# Editing a minibinder against a cyanobacterial response regulator

The target is a response regulator from Cyanophyceae, or possibly one domain of it.

Target sequence: MSQQVLLVEDDPNLCYILSLLLQQENTEFVAVTSARNAISHCQISRPDLIILDLELAGDEGFALLEWLDQHPPAKPIPVLIYTACDVEYQERLRLESHFTQVFTKGRISPMEFQERVHQLLAQAS

Starting binder sequence: NNITLGDKREAMRQARKLARRLRRDGFHQYADYLEAAVELLQRADPNDLAPEVITLRRLMEAVEASVKRARQ

Predicted structure:
Amino acid sequence: MSQQVLLVEDDPNLCYILSLLLQQENTEFVAVTSARNAISHCQISRPDLIILDLELAGDEGFALLEWLDQHPPAKPIPVLIYTACDVEYQERLRLESHFTQVFTKGRISPMEFQERVHQLLAQAS
Amino acid sequence: NNITLGDKREAMRQARKLARRLRRDGFHQYADYLEAAVELLQRADPNDLAPEVITLRRLMEAVEASVKRARQ
């Protein structure tokens, strides 16, 4: 039975890049380009991991996080924040207390990021 | 499928060349993605190279497309 990763990123070419870099056996990547589509997906199917870029069009990245807080699943879904923007220290602390981890693109290597994704998927199985 | 060790070496050489150009142009994130893909291909099963070589070629295309979008 495969695990599902929901990738939320508004650049579809970057979605494809990340799905290629993070792929492994028994893992399915579902890519959506907006928070609205991410919420719709979560209402139909529950992913084992969400990878979220906070720099979606407008401030839509936080909309998904707020929706998850308001609609907590019986089995929590880990969220990895993977974003290019600098997240201020207090906001980082708030995000990390509610979500798995916050990573800044360019500060974590893609190989380190891949390892963290695979570790979380192994823990969820 | 006729993917050879020569094809692997050439794909890796082209990806590293693209990564150097992107890094020189300030696209460090995309260069990091290409370098990661090269490292994954180096670790690939030498008896089953085709998926990883095809993936690297497609990734180079996707990176160029994403960089083009970022410039406009």

All structures and effects on binding described here are computed, with none measured in an experiment.

## Design 1: Y33F

What happens when Y33F removes a hydroxyl group from the binder's helix 2? The edit is predicted to be tolerated, ranking about level with the start. Either ring lies against the target's L14, I17, L18, L21 and P110, a nonpolar patch where the hydroxyl seems to add little. The starting binder remains the template, meaning the best design so far, on which the next edit is made.

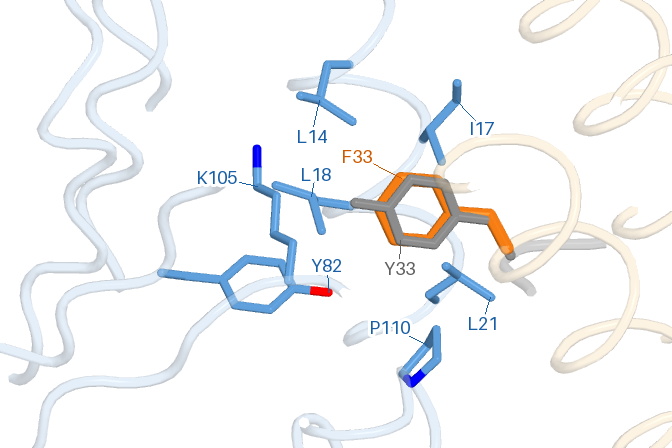
Y33F, with the old side chain in gray, the new one in orange, and target residues including L14, I17, L21 and P110 in blue. Here and below, any dashes link polar atoms that lie close in one sampled model; the description keeps to bonds found in a majority of the models.

## Design 2: A44R

How does A44R, in the loop after helix 2, fare? It ranks far better. Alanine has no lasting contact with the target, whereas the long arginine just reaches target Q23. Elsewhere, binder R69 gains a hydrogen bond to the backbone of target D10. So light a touch at Q23 hardly explains the gain, and part of the effect may lie in how the whole binder sits. A44R enters the template.

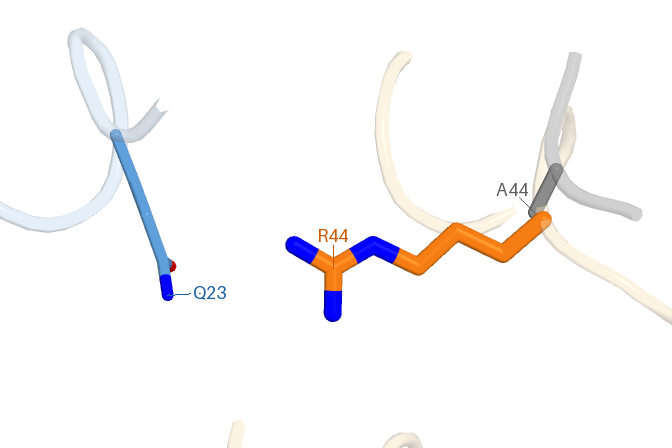
A44R beside target Q23.

## Design 3: R43K+A65D

What comes of pairing R43K in helix 2 with A65D in helix 3? Predicted affinity is much lower. Lysine loses the faint contact that R43 makes with target M111, while aspartate, like alanine, only grazes target N13. The hydrogen bond from binder R69 to target D10 disappears. A new negative charge may be unwelcome near the target's acidic D10 and D11, but the effects of the two edits cannot be separated. Neither is kept.

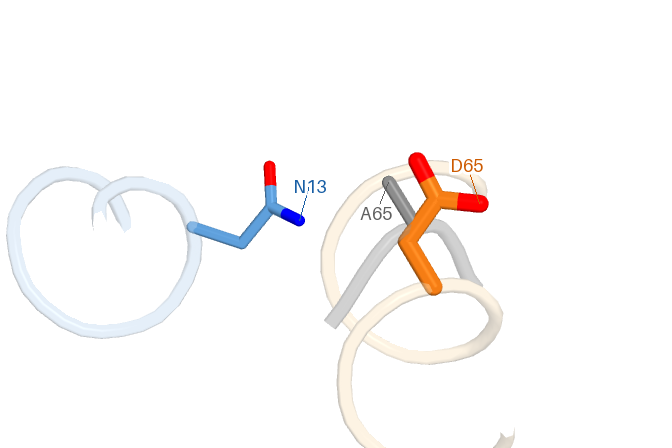
A65D beside target N13.

## Design 4: A65L

And if position 65 alone changes, through A65L? This is predicted to impair binding severely. Leucine rests more fully against target N13 than alanine does, yet binder R69 again loses its bond to the target's D10 backbone. Position 65 lies one helical turn from R69, so extra bulk here may disturb the seating of this end of helix 3. The template keeps A65.

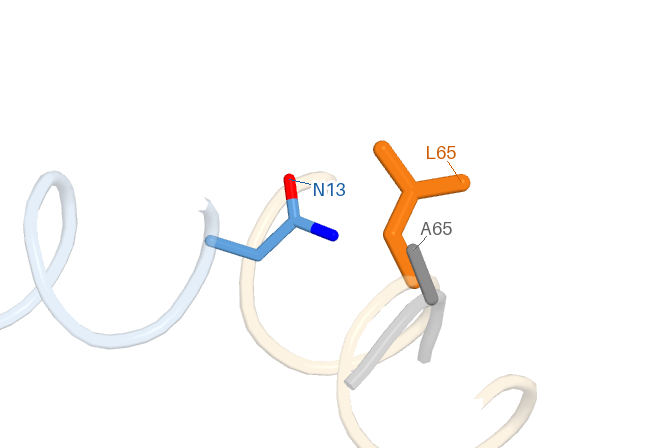
A65L next to target N13.

## Design 5: Y33F

What does Y33F do now that the template carries R44? This time it ranks worse. Phenylalanine retains the tyrosine's contacts with target L14, I17, L21 and P110 and adds Y82, so the contacts offer no clear reason for the drop. An edit that is neutral in one sequence need not be neutral in a close relative. The template is unchanged.

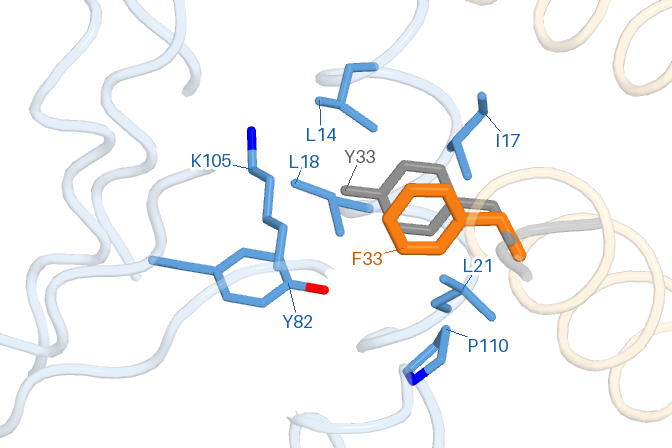
Y33F among target residues including L14, I17, L21, Y82 and P110.

## Design 6: A62P

How does the binder respond to A62P, within helix 3? The edit is predicted to be highly damaging. The small alanine fits against target N13, Y16 and I17, while the proline variant cannot be placed reliably on the target. Proline lacks the backbone NH that a helix uses for hydrogen bonding, and it probably distorts this central stretch of the interface. A62 stays.

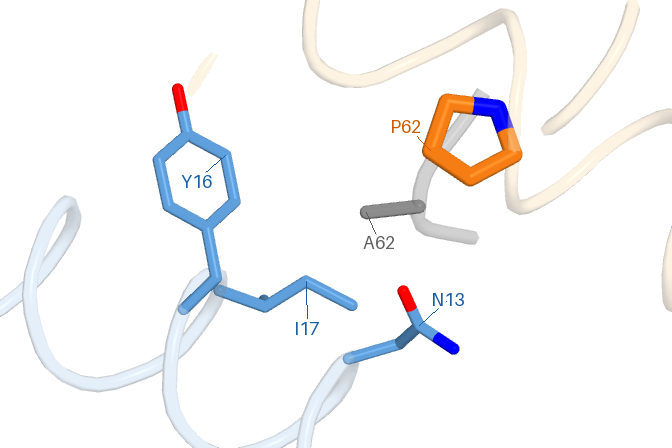
A62P overlaid on the earlier design's pose, with target N13, Y16 and I17.

## Design 7: R44M

What if R44M puts a long but uncharged side chain in the loop? Predicted affinity is lower. Arginine's light touch on target Q23 is lost, and methionine finds no consistent partner. Since alanine also ranks below arginine here, the charged, hydrogen-bonding tip probably matters more than length alone. The template retains R44.

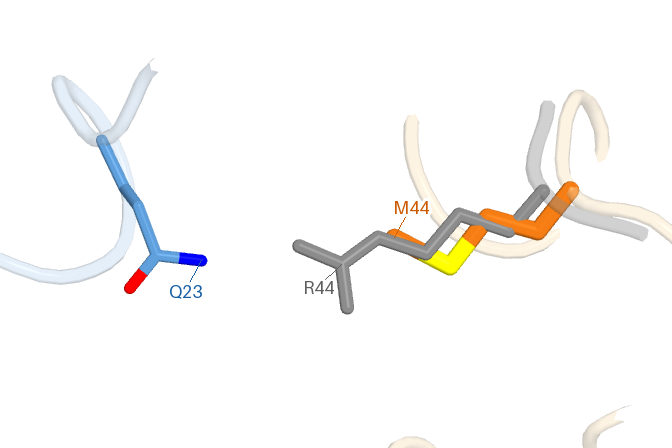
R44M near target Q23.

## Design 8: R58Y

Where does R58Y, in helix 3, leave the design? It ranks far worse. Arginine lies against the ring of target Y16, but with tyrosine the prediction settles on no trustworthy binding arrangement, so there are no new contacts to read. A flexible, positively charged side chain may suit that aromatic face better than another rigid ring. The edit is dropped.

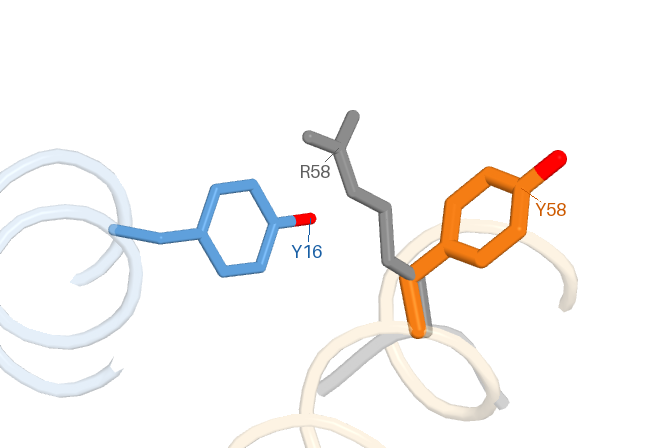
R58Y superimposed on the earlier design's pose, beside target Y16.

## Design 9: A19V+Q29F

What follows from A19V in helix 1 together with Q29F in helix 2? The pair is predicted to improve binding. Position 19 makes no regular contact with the target as either alanine or valine. Q29 rests on target K105, and phenylalanine keeps that contact while extending to L14 and Y82. An aromatic ring suits those nonpolar surfaces, which could explain the gain, although a contribution from V19 within the binder cannot be excluded. Both edits join the template.

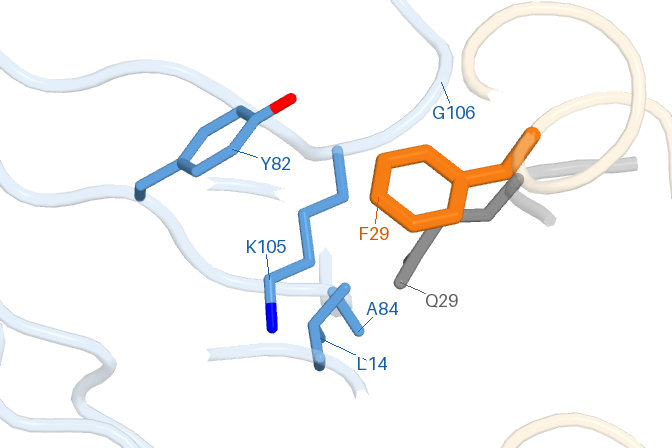
Q29F with target L14, Y82, A84, K105 and G106.

## Design 10: D32E

Does it matter if D32E lengthens an acidic side chain in helix 2? Predicted affinity is about the same. Both residues lean on target P110, but the binder shifts. Its F29 trades target L14 for L18, L21 and S109, while its Y33 loses contact with L18 and a hydrogen bond to Y82. The gains and losses may cancel, and the template keeps D32.

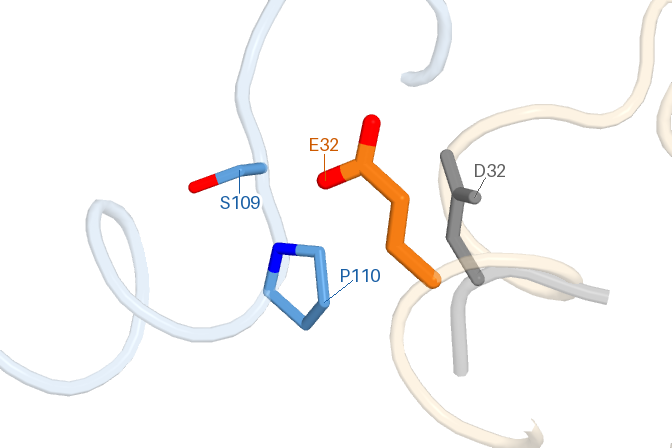
D32E beside target S109 and P110.

## Design 11: Y33I+L59Y

How do Y33I in helix 2 and L59Y in helix 3 work out together? The combination ranks far worse. Isoleucine holds on to target I17 and P110 but gives up L18, L21 and Y82, including the hydrogen bond to Y82. Tyrosine at 59 preserves leucine's contacts with target I17 and L20 and adds a hydrogen bond to the I17 backbone, and binder A36 picks up target M111. The large ring may crowd the interface, or the beta-branched isoleucine may sit poorly in its helix, but this design cannot distinguish the two. Both edits are set aside.

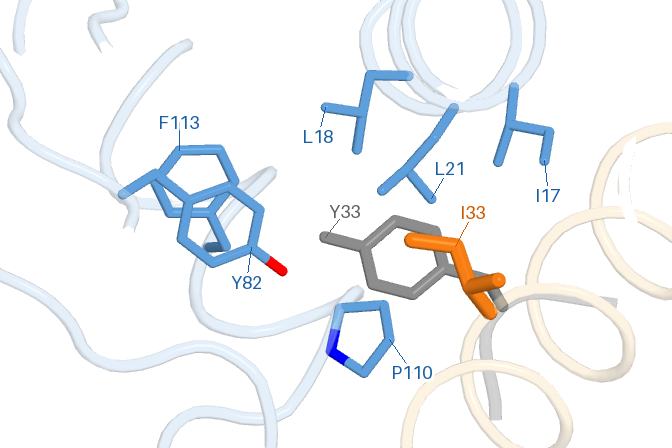
Y33I facing target I17, L18, L21, Y82, P110 and F113.

## Design 12: A36T

What is the effect of A36T in helix 2? It is predicted to be damaging. Alanine nestles against target P110, whereas threonine merely brushes M111. Binder F29 moves from target L14 to L18, S109 and P110, and binder Y33 loses L18 and its hydrogen bond to Y82. The branched side chain may be too bulky for this close approach, so A36 remains.

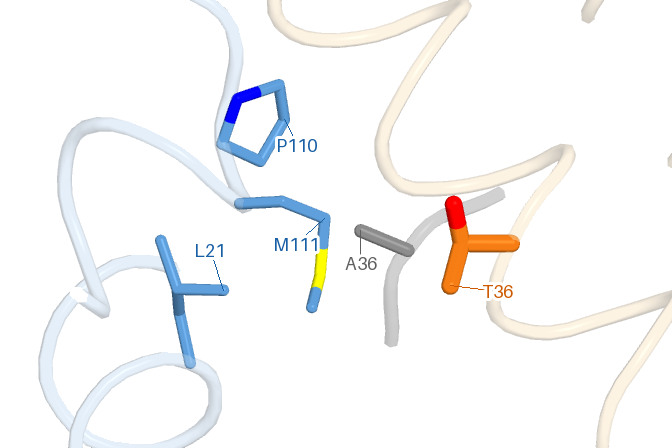
A36T near target L21, P110 and M111.

## Design 13: Y33L

What about Y33L on its own? Predicted affinity is higher. Leucine keeps target I17 and P110 and lets go of L18, L21 and Y82, hydrogen bond included. Meanwhile binder F29 gains target G106, and binder A36 gains M111. A smaller, helix-friendly side chain may let its neighbors settle closer to the target. Isoleucine reaches the same target residues in design 11, so that result could stem from its different shape, from L59Y, or from both. Y33L is carried into the template.

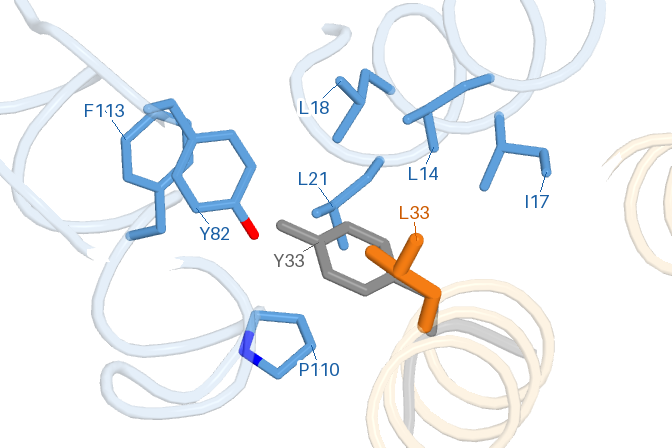
Y33L among target residues including I17, L18, L21, Y82 and P110.

## Design 14: A36D

How does A36D, which puts a negative charge in helix 2, compare? It ranks worse. Aspartate keeps alanine's contacts with target P110 and M111 and adds a hydrogen bond to the M111 backbone, but binder F29 loses target L14. The new bond may not repay the cost of fitting a larger, polar group against nonpolar side chains, a reading that also fits threonine. The template keeps alanine.

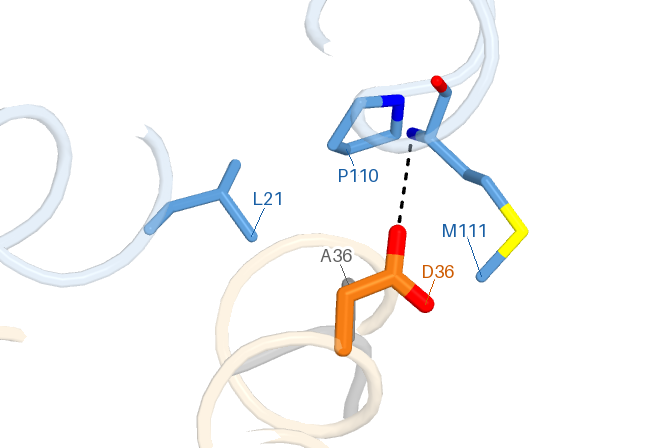
A36D with target L21, P110 and M111.

## Design 15: L59R

What results when L59R places arginine in helix 3? The edit is predicted to impair binding. Leucine sits against target I17 and L20, while arginine lies along N13, Y16 and I17 and hydrogen-bonds to N13. The binder shifts, bringing its Y30, T55 and L56 onto target L14, Y16 and I17, respectively. In exchange, F29 leaves target L14, and A36 leaves P110 and M111. The charge probably suits leucine's nonpolar site poorly, and L59 is retained.

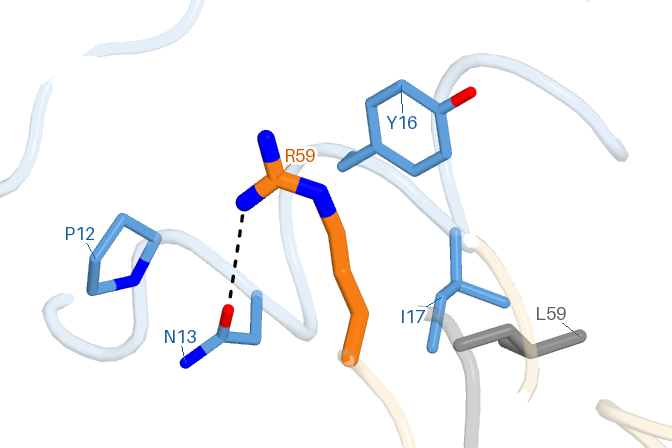
L59R, with the old binder overlaid on the new pose, near target P12, N13, Y16 and I17.

## Design 16: P51A

Does P51A, early in helix 3, make a difference? The ranking is essentially unchanged. Neither proline nor alanine stays in contact with the target. Proline is generally easy to accommodate at the start of a helix, so there may be little strain to relieve. The template stays as it is.

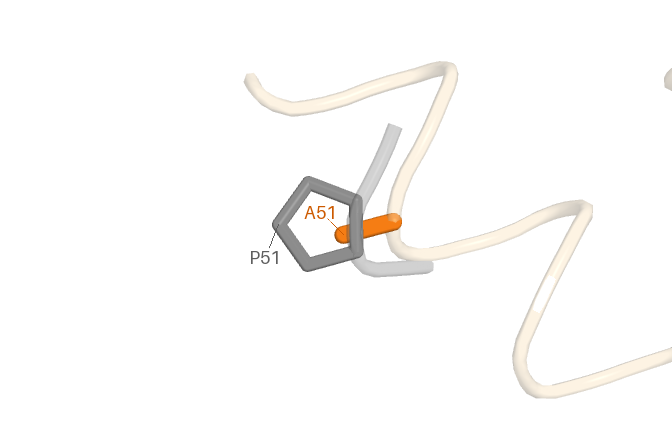
P51A, with no target residue near enough to be drawn.

## Design 17: A36D+A65Q

What happens when A36D in helix 2 is joined by A65Q in helix 3? Predicted affinity is lower than the template's. Aspartate again contacts target P110 and M111 and bonds to the M111 backbone, while glutamine rests on target N13, as alanine does in this template. A36D alone already ranks worse, so glutamine's own effect is unclear, beyond not making up the loss. Neither edit is adopted.

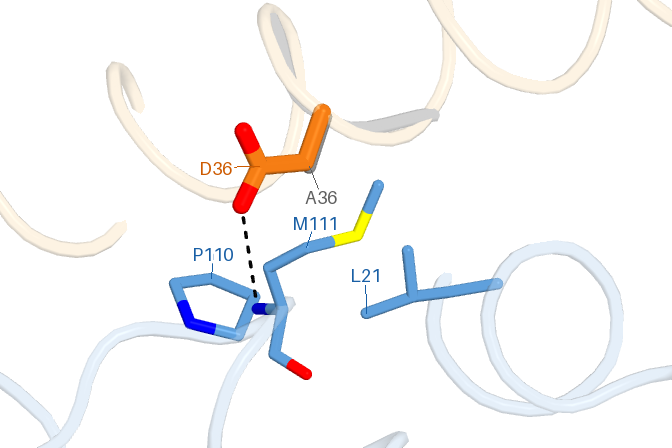
A36D in the paired design, beside target L21, P110 and M111.

## Design 18: L40E

How does L40E, late in helix 2, turn out? It is predicted to be tolerated, with no clear change in rank. Glutamate maintains leucine's contact with target L21 and adds a hydrogen bond to Q114. Binder R44 gains a bond to the target's Q23 backbone and binder S66 meets L14, but F29, A36 and L41 lose target L14, P110 and L20, respectively. These changes seem to balance, and the template keeps L40.

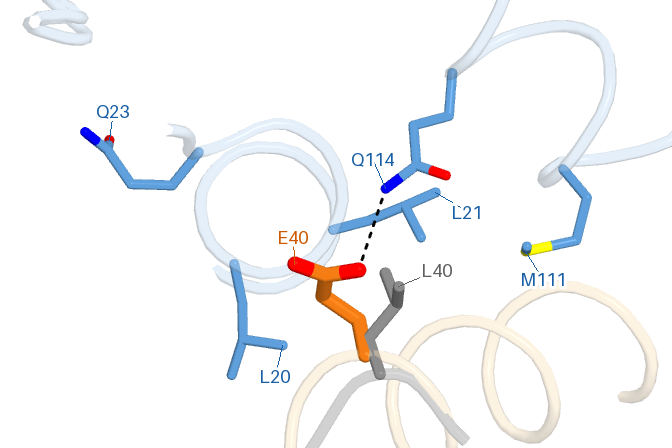
L40E among target L20, L21, Q23, M111 and Q114.

## The final design

The best design overall is design 13, which carries A19V+Q29F+Y33L+A44R. It ranks far better than the starting binder, and its interface is predicted with confidence.

Final binder sequence: NNITLGDKREAMRQARKLVRRLRRDGFHFYADLLEAAVELLQRRDPNDLAPEVITLRRLMEAVEASVKRARQ

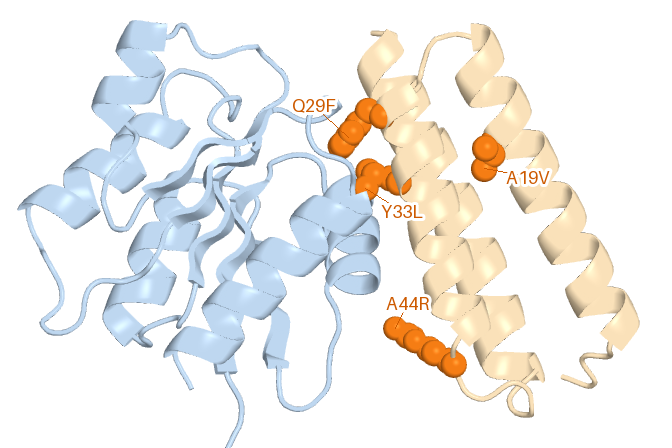
The whole final complex, with the target in pale blue, the binder in pale orange and the side chains that differ from the start as orange spheres.

## What this target wants from a binder

The predictions favor a mostly nonpolar face formed by the binder's helices 2 and 3. On helix 2, they favor leucine over tyrosine at 33, against target I17 and P110, and a small alanine at 36, against P110 and M111. An aromatic ring at 29 covers target L14, Y82, K105 and G106, although its predicted benefit is seen only together with V19. Position 32 accepts either acidic residue, and position 40 accepts leucine or glutamate.

On helix 3, the preferred residues are arginine at 58 against target Y16, leucine at 59 against I17 and L20, and alanine at 62 and 65, where the helix passes close to N13. Binder T55 and V63 add packing but are untested.

Polar contacts border this core. In the final model, binder R44 hydrogen-bonds to target Q23, and arginine ranks above both alanine and methionine there. At the other end, binder S66 hydrogen-bonds to target D11, and binder R69 forms salt bridges with D10 and D11.

The predictions disfavor proline at 62, tyrosine at 58, arginine at 59, threonine or aspartate at 36, and leucine at 65. They also caution against judging an edit by the contacts it adds, since several designs gain a hydrogen bond and still rank worse. What they appear to reward is a side chain that fits its own site while leaving its neighbors well seated on the target.